The target was a ferritin family protein from Marinitoga.

Target sequence: MKKGIIGILNYALAKEIEGREFYKMKMESLSNQELKQIFHSLANMEQGHVEYIKRLIERYENDESLIVEFEESEENIFEKRELEEITGGTVSNMTLDLTVLKMGYMIEDDFMKFYLKAAESVDNKEAKELFLKLAKWEEHHRDTLYDYYKILSDEYWTNMNFTPLY

Starting minibinder sequence: SLEDLQDLINAIEDILKDLNPEDKEDALFLLRYASSTRKAYEELSDSDDDSFKEFAKFSIEQAEKMLELFLEALERSR

Structure prediction before any mutation:
């Protein structure tokens, strides 16, 4: 049981590290400045998850409780942003940013499903609650990326459909 | 399956040199992701707890979906 949970946590750590690096990499390649800031914040949140999971691994290896408070000080910059702030780009910028948003969505959806399955796989109540909480955070990230994708996608279609024919 | 995941890895590796720089970065990310998934599978599949074996199998299937979606996106962008 303990080796199984440690195995899941080590895999979670690897996923969070790769997610952090994806957002850092794409932050530099995105054309929309608001999306760059969103990805910068996502990279910072994934770094927070990396540090948190490292502490959980140490505590669990030392037979300590997994009741380590989630620091609810993780900033949710998405609550402070208007979804319309990302509109107004050019068509070429939109297609690049749409591709990056879709990949971000896929990554976060994978993380959410990973944590949901991890919760199903453990009998320890503390571990189960931990994984469900992490799944909720990744679900929020996924849904936010989808919202931005939809807004930008709708703007792209509007530009293509309403362009005068001359 | 682990064999299906390896087939997808090989498919991405076969086209890697032909990808533009941005697609190549995404491909390399997905190859690292798949490698981590295989490692986790090896560590968890030997468990005598069926739930951890099922978790490992699920993780392989998720990696397959990620790589399949990437390959599909490349074909559509041509």
């Amino acid at each position: 049981m303990k080796k199984g949970i440690i195995g899941i946590l080590n895999y979670a750590l690897a996923k969070e590290i790769e997610g952090r690096e994806f957002y850092k990499m794409k932050m530099e390649s995105l054309s929309n400045q608001e999306l760059k800031q969103i990805f910068h914040s996502l990279a910072n949140m994934e770094q927070g998850h990396v540090e948190y999971i490292k502490r959980l691994i140490e505590r669990y290896e030392n037979d300590e409780s997994l009741i380590v408070e989630f620091e609810e000080s993780e900033e949710n910059i998405f609550e402070k942003r208007e979804l319309e702030e990302i509109t107004g780009g050019t068509v070429s910028n939109m297609t690049l940013d749409l591709t990056v948003l879709k990949m971000g969505y896929m990554i976060e959806d994978d993380f959410m499903k990973f944590y949901l399955k991890a919760a199903e796989s453990v009998d320890n109540k503390e571990a189960k609650e931990l994984f469900l909480k992490l799944a909720k955070w990744e679900e929020h990230h996924r849904d936010t990326l989808y919202d931005y994708y939809k807004i930008l996608s709708d703007e792209y279609w509007t530009n293509m459909n309403f362009t005068p024919l001359y | 399956s682990l064999e299906d995941l390896q087939d997808l890895i090989n498919a991405i590796e076969d086209i890697l040199k032909d990808l533009n720089p941005e697609d190549k970065e995404d491909a390399l990310f997905l190859l690292r992701y798949a490698s981590s998934t295989r490692k986790a599978y090896e560590e968890l599949s030997d468990s005598d707890d069926d739930s951890f074996k099922e978790f490992a199998k699920f993780s392989i299937e998720q990696a397959e979906k990620m790589l399949e979606l990437f390959l599909e996106a490349l074909e559509r962008s041509r």

All structures and changes in binding were predicted computationally, and none was confirmed by measurement.

## Mutant 1: Thr37Met

The Thr37Met variant was predicted to bind the target better than the starting design. In binder helix 2, Thr37 had hydrogen-bonded to and rested against target Tyr11. Methionine gave up the bond but kept the packing and extended it to target Ala14 and Lys15, while binder Ser36 gained a hydrogen bond to target Glu18. These gains may have outweighed packing lost at target Met103 and Asp110. This mutant became the reference.

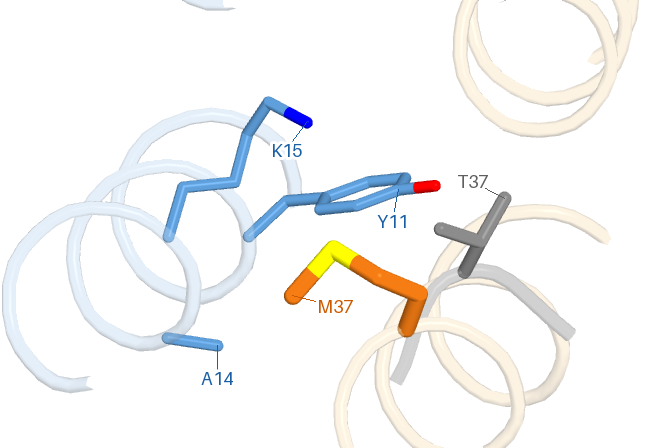
Thr37Met, with the old side chain in gray, the new one in orange and target Tyr11, Ala14 and Lys15 in blue. The close-ups each come from a single predicted structure, whose polar contacts are dashed; only those that persist from model to model count as bonds in the text.

## Mutant 2: Gln62Arg

For the binder carrying Gln62Arg, the computed association was disfavored relative to the reference. Gln62, in helix 3, had only grazed target Asp110 and Lys113. Arginine formed a salt bridge with Asp110 but brought its positive charge near Lys113, and binder Phe70 lost contact with target Met103, Met106 and Ile107. Repulsion and lost packing probably cost more than the bridge supplied.

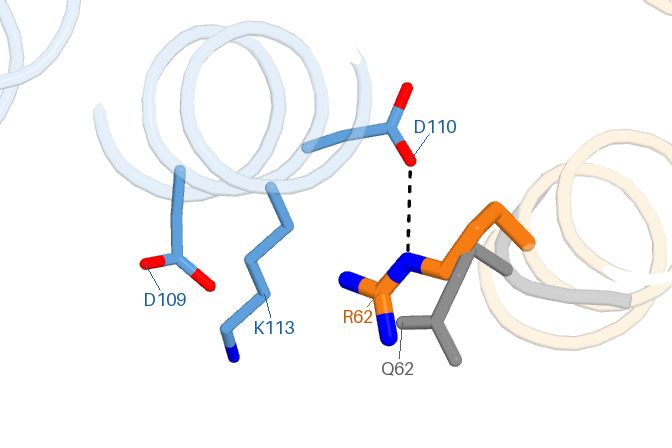
Gln62Arg with target Asp109, Asp110 and Lys113.

## Mutant 3: Asp26Lys and Ser59Val

In the presence of Asp26Lys and Ser59Val, predicted binding appeared greatly diminished. In the reference, binder Asp26 formed a salt bridge with target Lys26, and binder Ser59 lay against target Tyr11 and Phe114. The mutant could not be placed reliably on the target. Charge reversal and crowding by the branched valine were both plausible causes, but could not be separated.

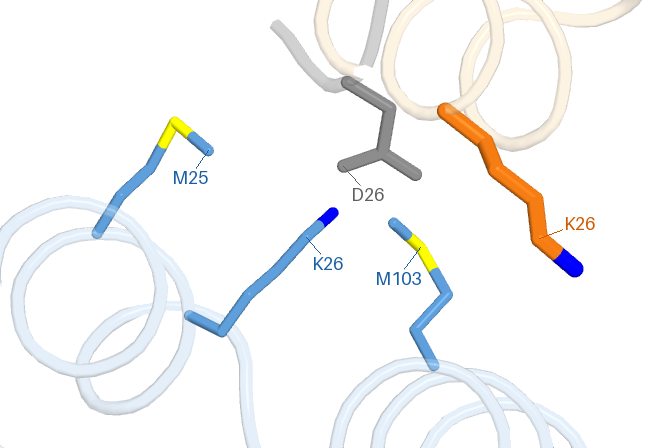
Asp26Lys with target Met25, Lys26 and Met103.

## Mutant 4: Phe58Gln

The Phe58Gln form was expected to grip the target far less tightly than the reference. The ring of Phe58, in helix 3, had lain against target Lys113 and Lys117. No dependable arrangement of the mutant complex emerged, but polar glutamine may have been a poor partner for the hydrocarbon stems of those lysines.

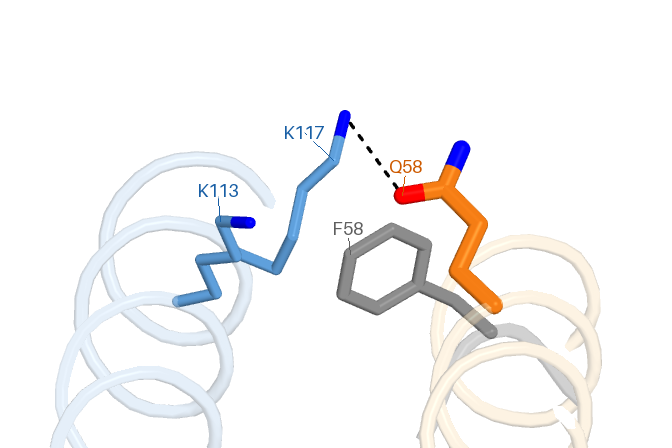
Phe58Gln with target Lys113 and Lys117.

## Mutant 5: Leu74Val

The Leu74Val variant was predicted to bind worse than the reference. Neither side chain at this helix 3 position made a lasting target contact. Elsewhere, binder Phe29, Ser59 and Phe70 lost contacts while Glu25, Asp26 and Leu30 gained them. The effect was presumably indirect, perhaps reflecting valine's lower helix propensity.

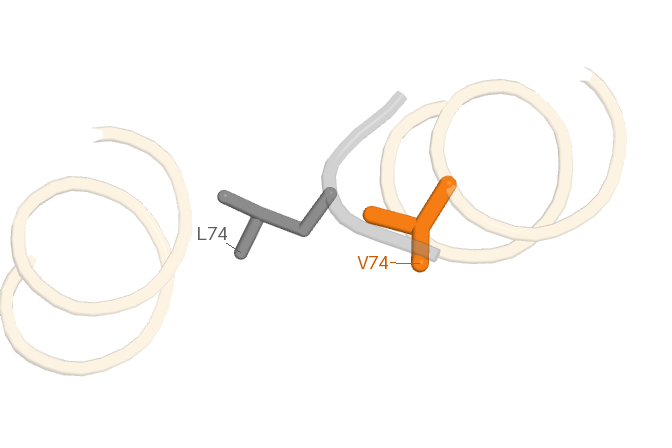
Leu74Val, with no target residue close enough to be drawn.

## Mutant 6: Ala40Leu

With Ala40Leu, the modelled association was strongly disfavored relative to the reference. Both residues touched target Tyr11 from helix 2, but leucine reached no new partner. Contacts shifted along the helix, with binder Met37, Tyr33 and Phe29 losing their packing against target Ala14, Glu18 and Met25, respectively. This suggested too little room for a bulky side chain.

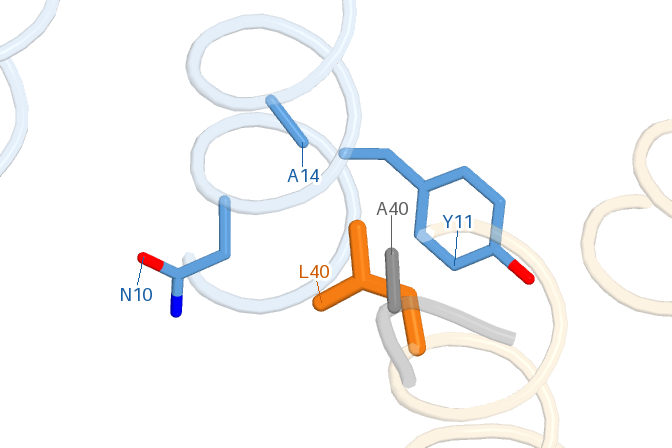
Ala40Leu with target Asn10, Tyr11 and Ala14.

## Mutant 7: Ser51Gly and Gln62Arg

In the presence of Ser51Gly and Gln62Arg, computed binding appeared sharply diminished. Binder position 51, in helix 3, only brushed target Ser121 before and after. Arg62 again paired with target Asp110 near the like charge of Lys113, and binder Phe70 again lost packing. Binder Phe55 also parted from target Ser121, but the contacts did not clearly explain why this combination fared worse than Gln62Arg alone.

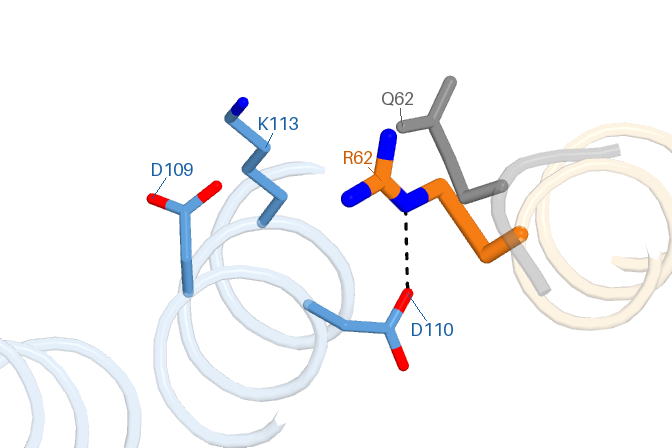
Gln62Arg in the double mutant, with target Asp109, Asp110 and Lys113.

## Mutant 8: Phe29Tyr and Leu44Gln

The form carrying Phe29Tyr and Leu44Gln, both in helix 2, was predicted to grip less tightly than the reference. Tyr29 kept the ring's contacts with target Glu18, Phe22 and Ile107 and exchanged Met25 for Met103. Gln44 sat against target Gly7 as leucine had, placing a polar amide at a formerly nonpolar contact. This mutant alone could not assign the loss to either mutation.

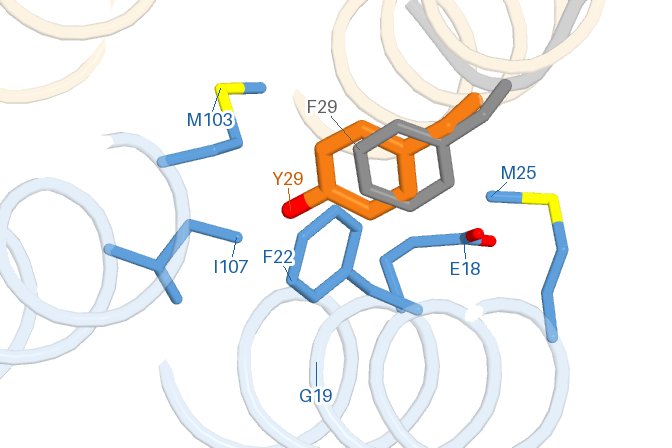
Phe29Tyr with target Glu18, Gly19, Phe22, Met25, Met103 and Ile107.

## Mutant 9: Phe70Met

The Phe70Met variant was computed to bind about as well as the reference. From helix 3, methionine covered target Met103, Met106 and Ile107 as phenylalanine had, suggesting that this hydrophobic patch did not require a ring here. The reference still carried only Thr37Met.

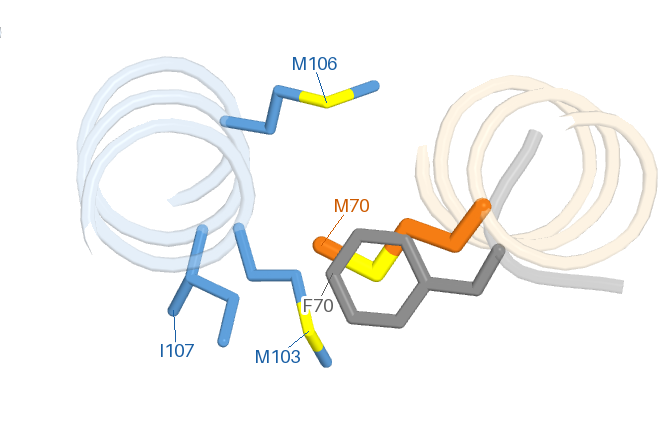
Phe70Met with target Met103, Met106 and Ile107.

## Mutant 10: Glu22Asn and Met37Thr

For the binder carrying Glu22Asn and Met37Thr, the predicted association was favored over the reference. Glu22, in helix 2, had skimmed target Leu96, and the shorter, neutral asparagine also lightly touched target Lys26. The restored Thr37 regained its hydrogen bond to target Tyr11 and gave up Ala14 and Lys15.

This mutant became the reference. It differed from the starting design only by Glu22Asn, yet surpassed a design that had already improved on the start. Asparagine therefore appeared beneficial, although its faint contacts did not explain why, and the reversion's own effect remained unresolved.

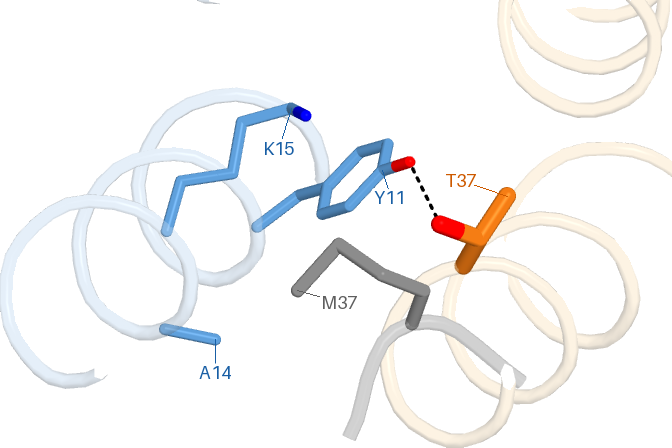
Met37Thr with target Tyr11, Ala14 and Lys15.

## Mutant 11: Ser51Gly

In the presence of Ser51Gly alone, modelled binding appeared unaffected. A backbone hydrogen bond to target Ser121 replaced serine's packing there. Binder Asp49 approached the like charge of target Asp123, and binder Leu44 left target Gly7, possibly offsetting any gain. The mutation was not kept.

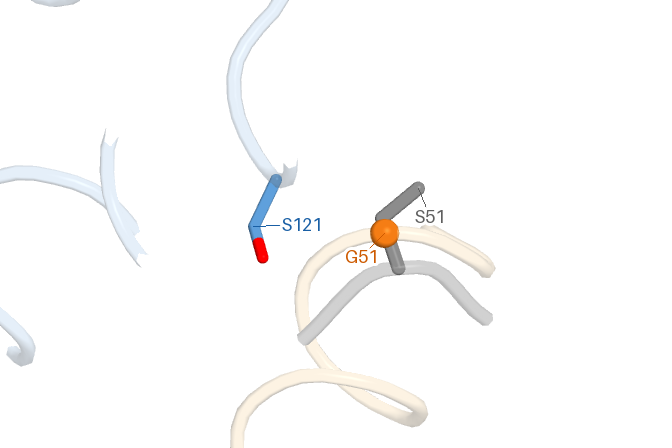
Ser51Gly with target Ser121.

## Mutant 12: Phe29Tyr

The Phe29Tyr form was predicted to grip the target more tightly and became the reference. Tyrosine retained target Glu18, Phe22 and Ile107 and added Met103. Binder Asn22 gained a backbone hydrogen bond with target Lys26, and binder Met66 reached target Asp110. The longer aromatic side chain probably filled this site more fully. The result pointed to Leu44Gln as the liability in mutant 8, although the backgrounds differed at positions 22 and 37.

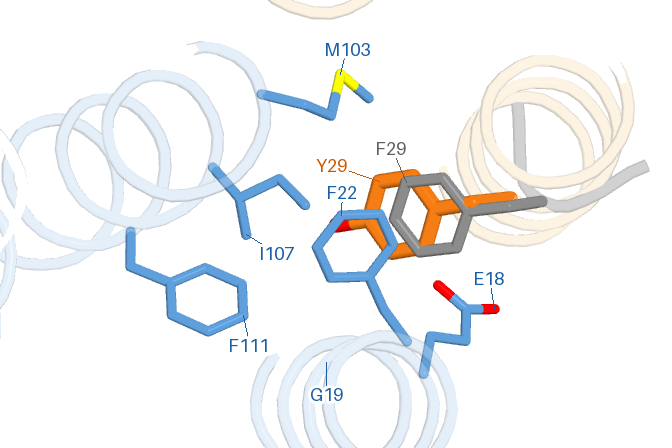
Phe29Tyr with target Glu18, Gly19, Phe22, Met103, Ile107 and Phe111.

## Mutant 13: Ser51Gly

The Ser51Gly variant of the new reference was expected to bind about as well as its parent. Glycine again traded packing for a backbone hydrogen bond to target Ser121, while binder Phe52 gained target Ile5 and lost Ser121. The serine side chain seemed dispensable in this background, but was retained.

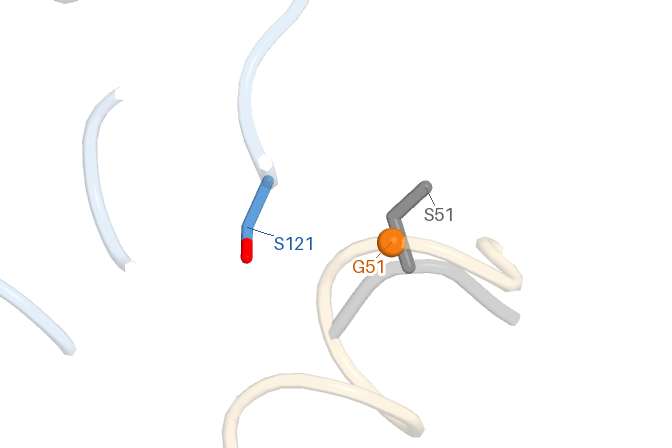
Ser51Gly beside target Ser121.

## Mutant 14: Ser51Asn and Leu69Met

For the binder carrying Ser51Asn and Leu69Met, the computed association was on par with the reference. Both helix 3 positions kept their target partners, Ser121 and Met106 respectively, as might be expected of swaps that preserved polar and hydrophobic character. Neither was carried forward.

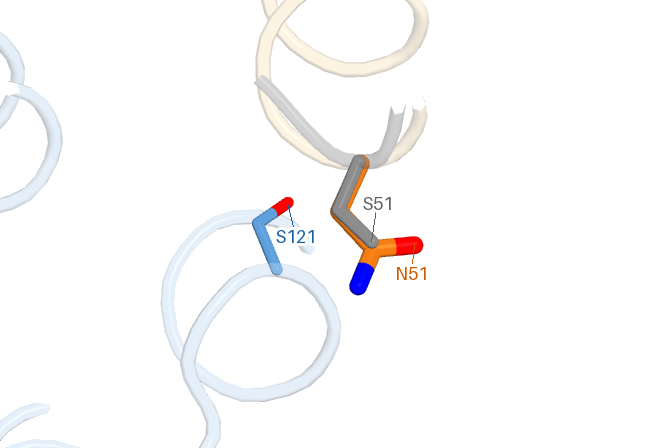
Ser51Asn with target Ser121.

## Mutant 15: Leu28Thr

In the presence of Leu28Thr, predicted binding appeared unchanged. Neither residue at this helix 2 position engaged the target consistently, which probably accounted for the tolerance. Binder Met66 lost its contact with target Asp110 at no evident cost, and the reference stood.

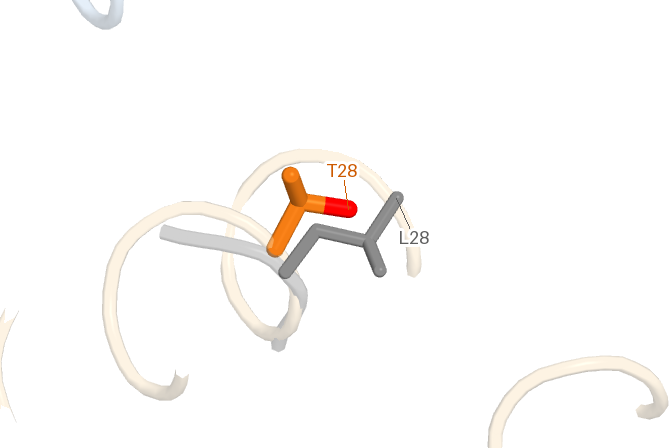
Leu28Thr, with no target residue near enough to be shown.

## Mutant 16: Arg32Asn

The Arg32Asn form was modelled to grip about as tightly as the reference and was not adopted. Arg32, in helix 2, had formed a salt bridge with target Glu18 in the starting design, but made only glancing contact in the reference, as did asparagine. Its charge apparently contributed little by this stage.

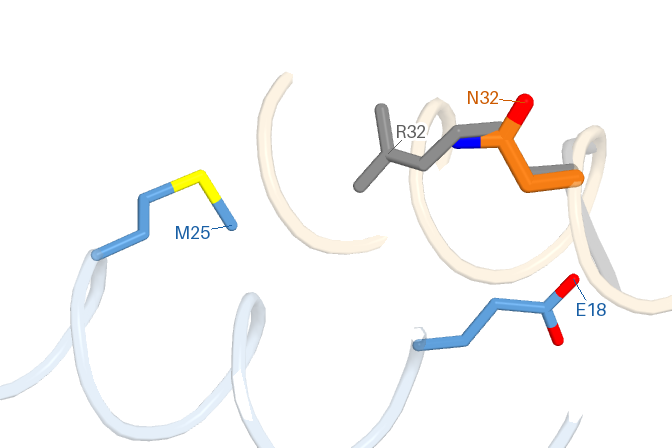
Arg32Asn with target Glu18 and Met25.

## Final design and target preferences

The best design was mutant 12, which differed from the start by Glu22Asn and Phe29Tyr. It was predicted to bind far better than the starting design, with a confidently modelled interface.

Final sequence: SLEDLQDLINAIEDILKDLNPNDKEDALYLLRYASSTRKAYEELSDSDDDSFKEFAKFSIEQAEKMLELFLEALERSR

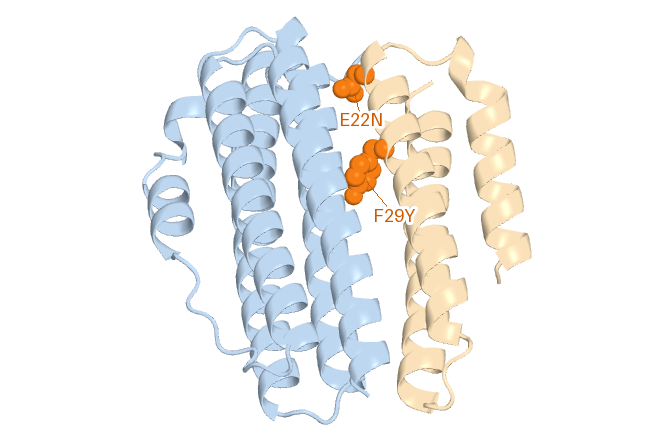
The final complex, with the target in pale blue, the binder in pale orange and the Glu22Asn and Phe29Tyr side chains as orange spheres.

The predictions favored an interface built on aromatic and hydrophobic residues of binder helices 2 and 3. Tyr29 sat among target Glu18, Phe22, Met103 and Ile107, and binder Phe58 lay against target Lys113 and Lys117. Binder Phe52 and Phe55 covered the target surface around Ile8 and Ser121, binder Met66 met target Met106 and Ile107, and binder Tyr33 hydrogen-bonded to target Asp110, although these positions were never varied. Near target Tyr11, the preference was for a small residue at binder position 40, with threonine or methionine accommodated at 37. Near target Lys26, the favored design combined neutral Asn22 with acidic Glu25 and Asp26. Binder positions 28, 32 and 51 generally tolerated the changes tried, and 69 and 70 accepted methionine.

The predictions argued against bulk at binder position 40, a polar replacement for the ring at 58, arginine at 62 and valine at 74. Lysine at 26, valine at 59 and glutamine at 44 were also suspect, but only on the evidence of double mutants.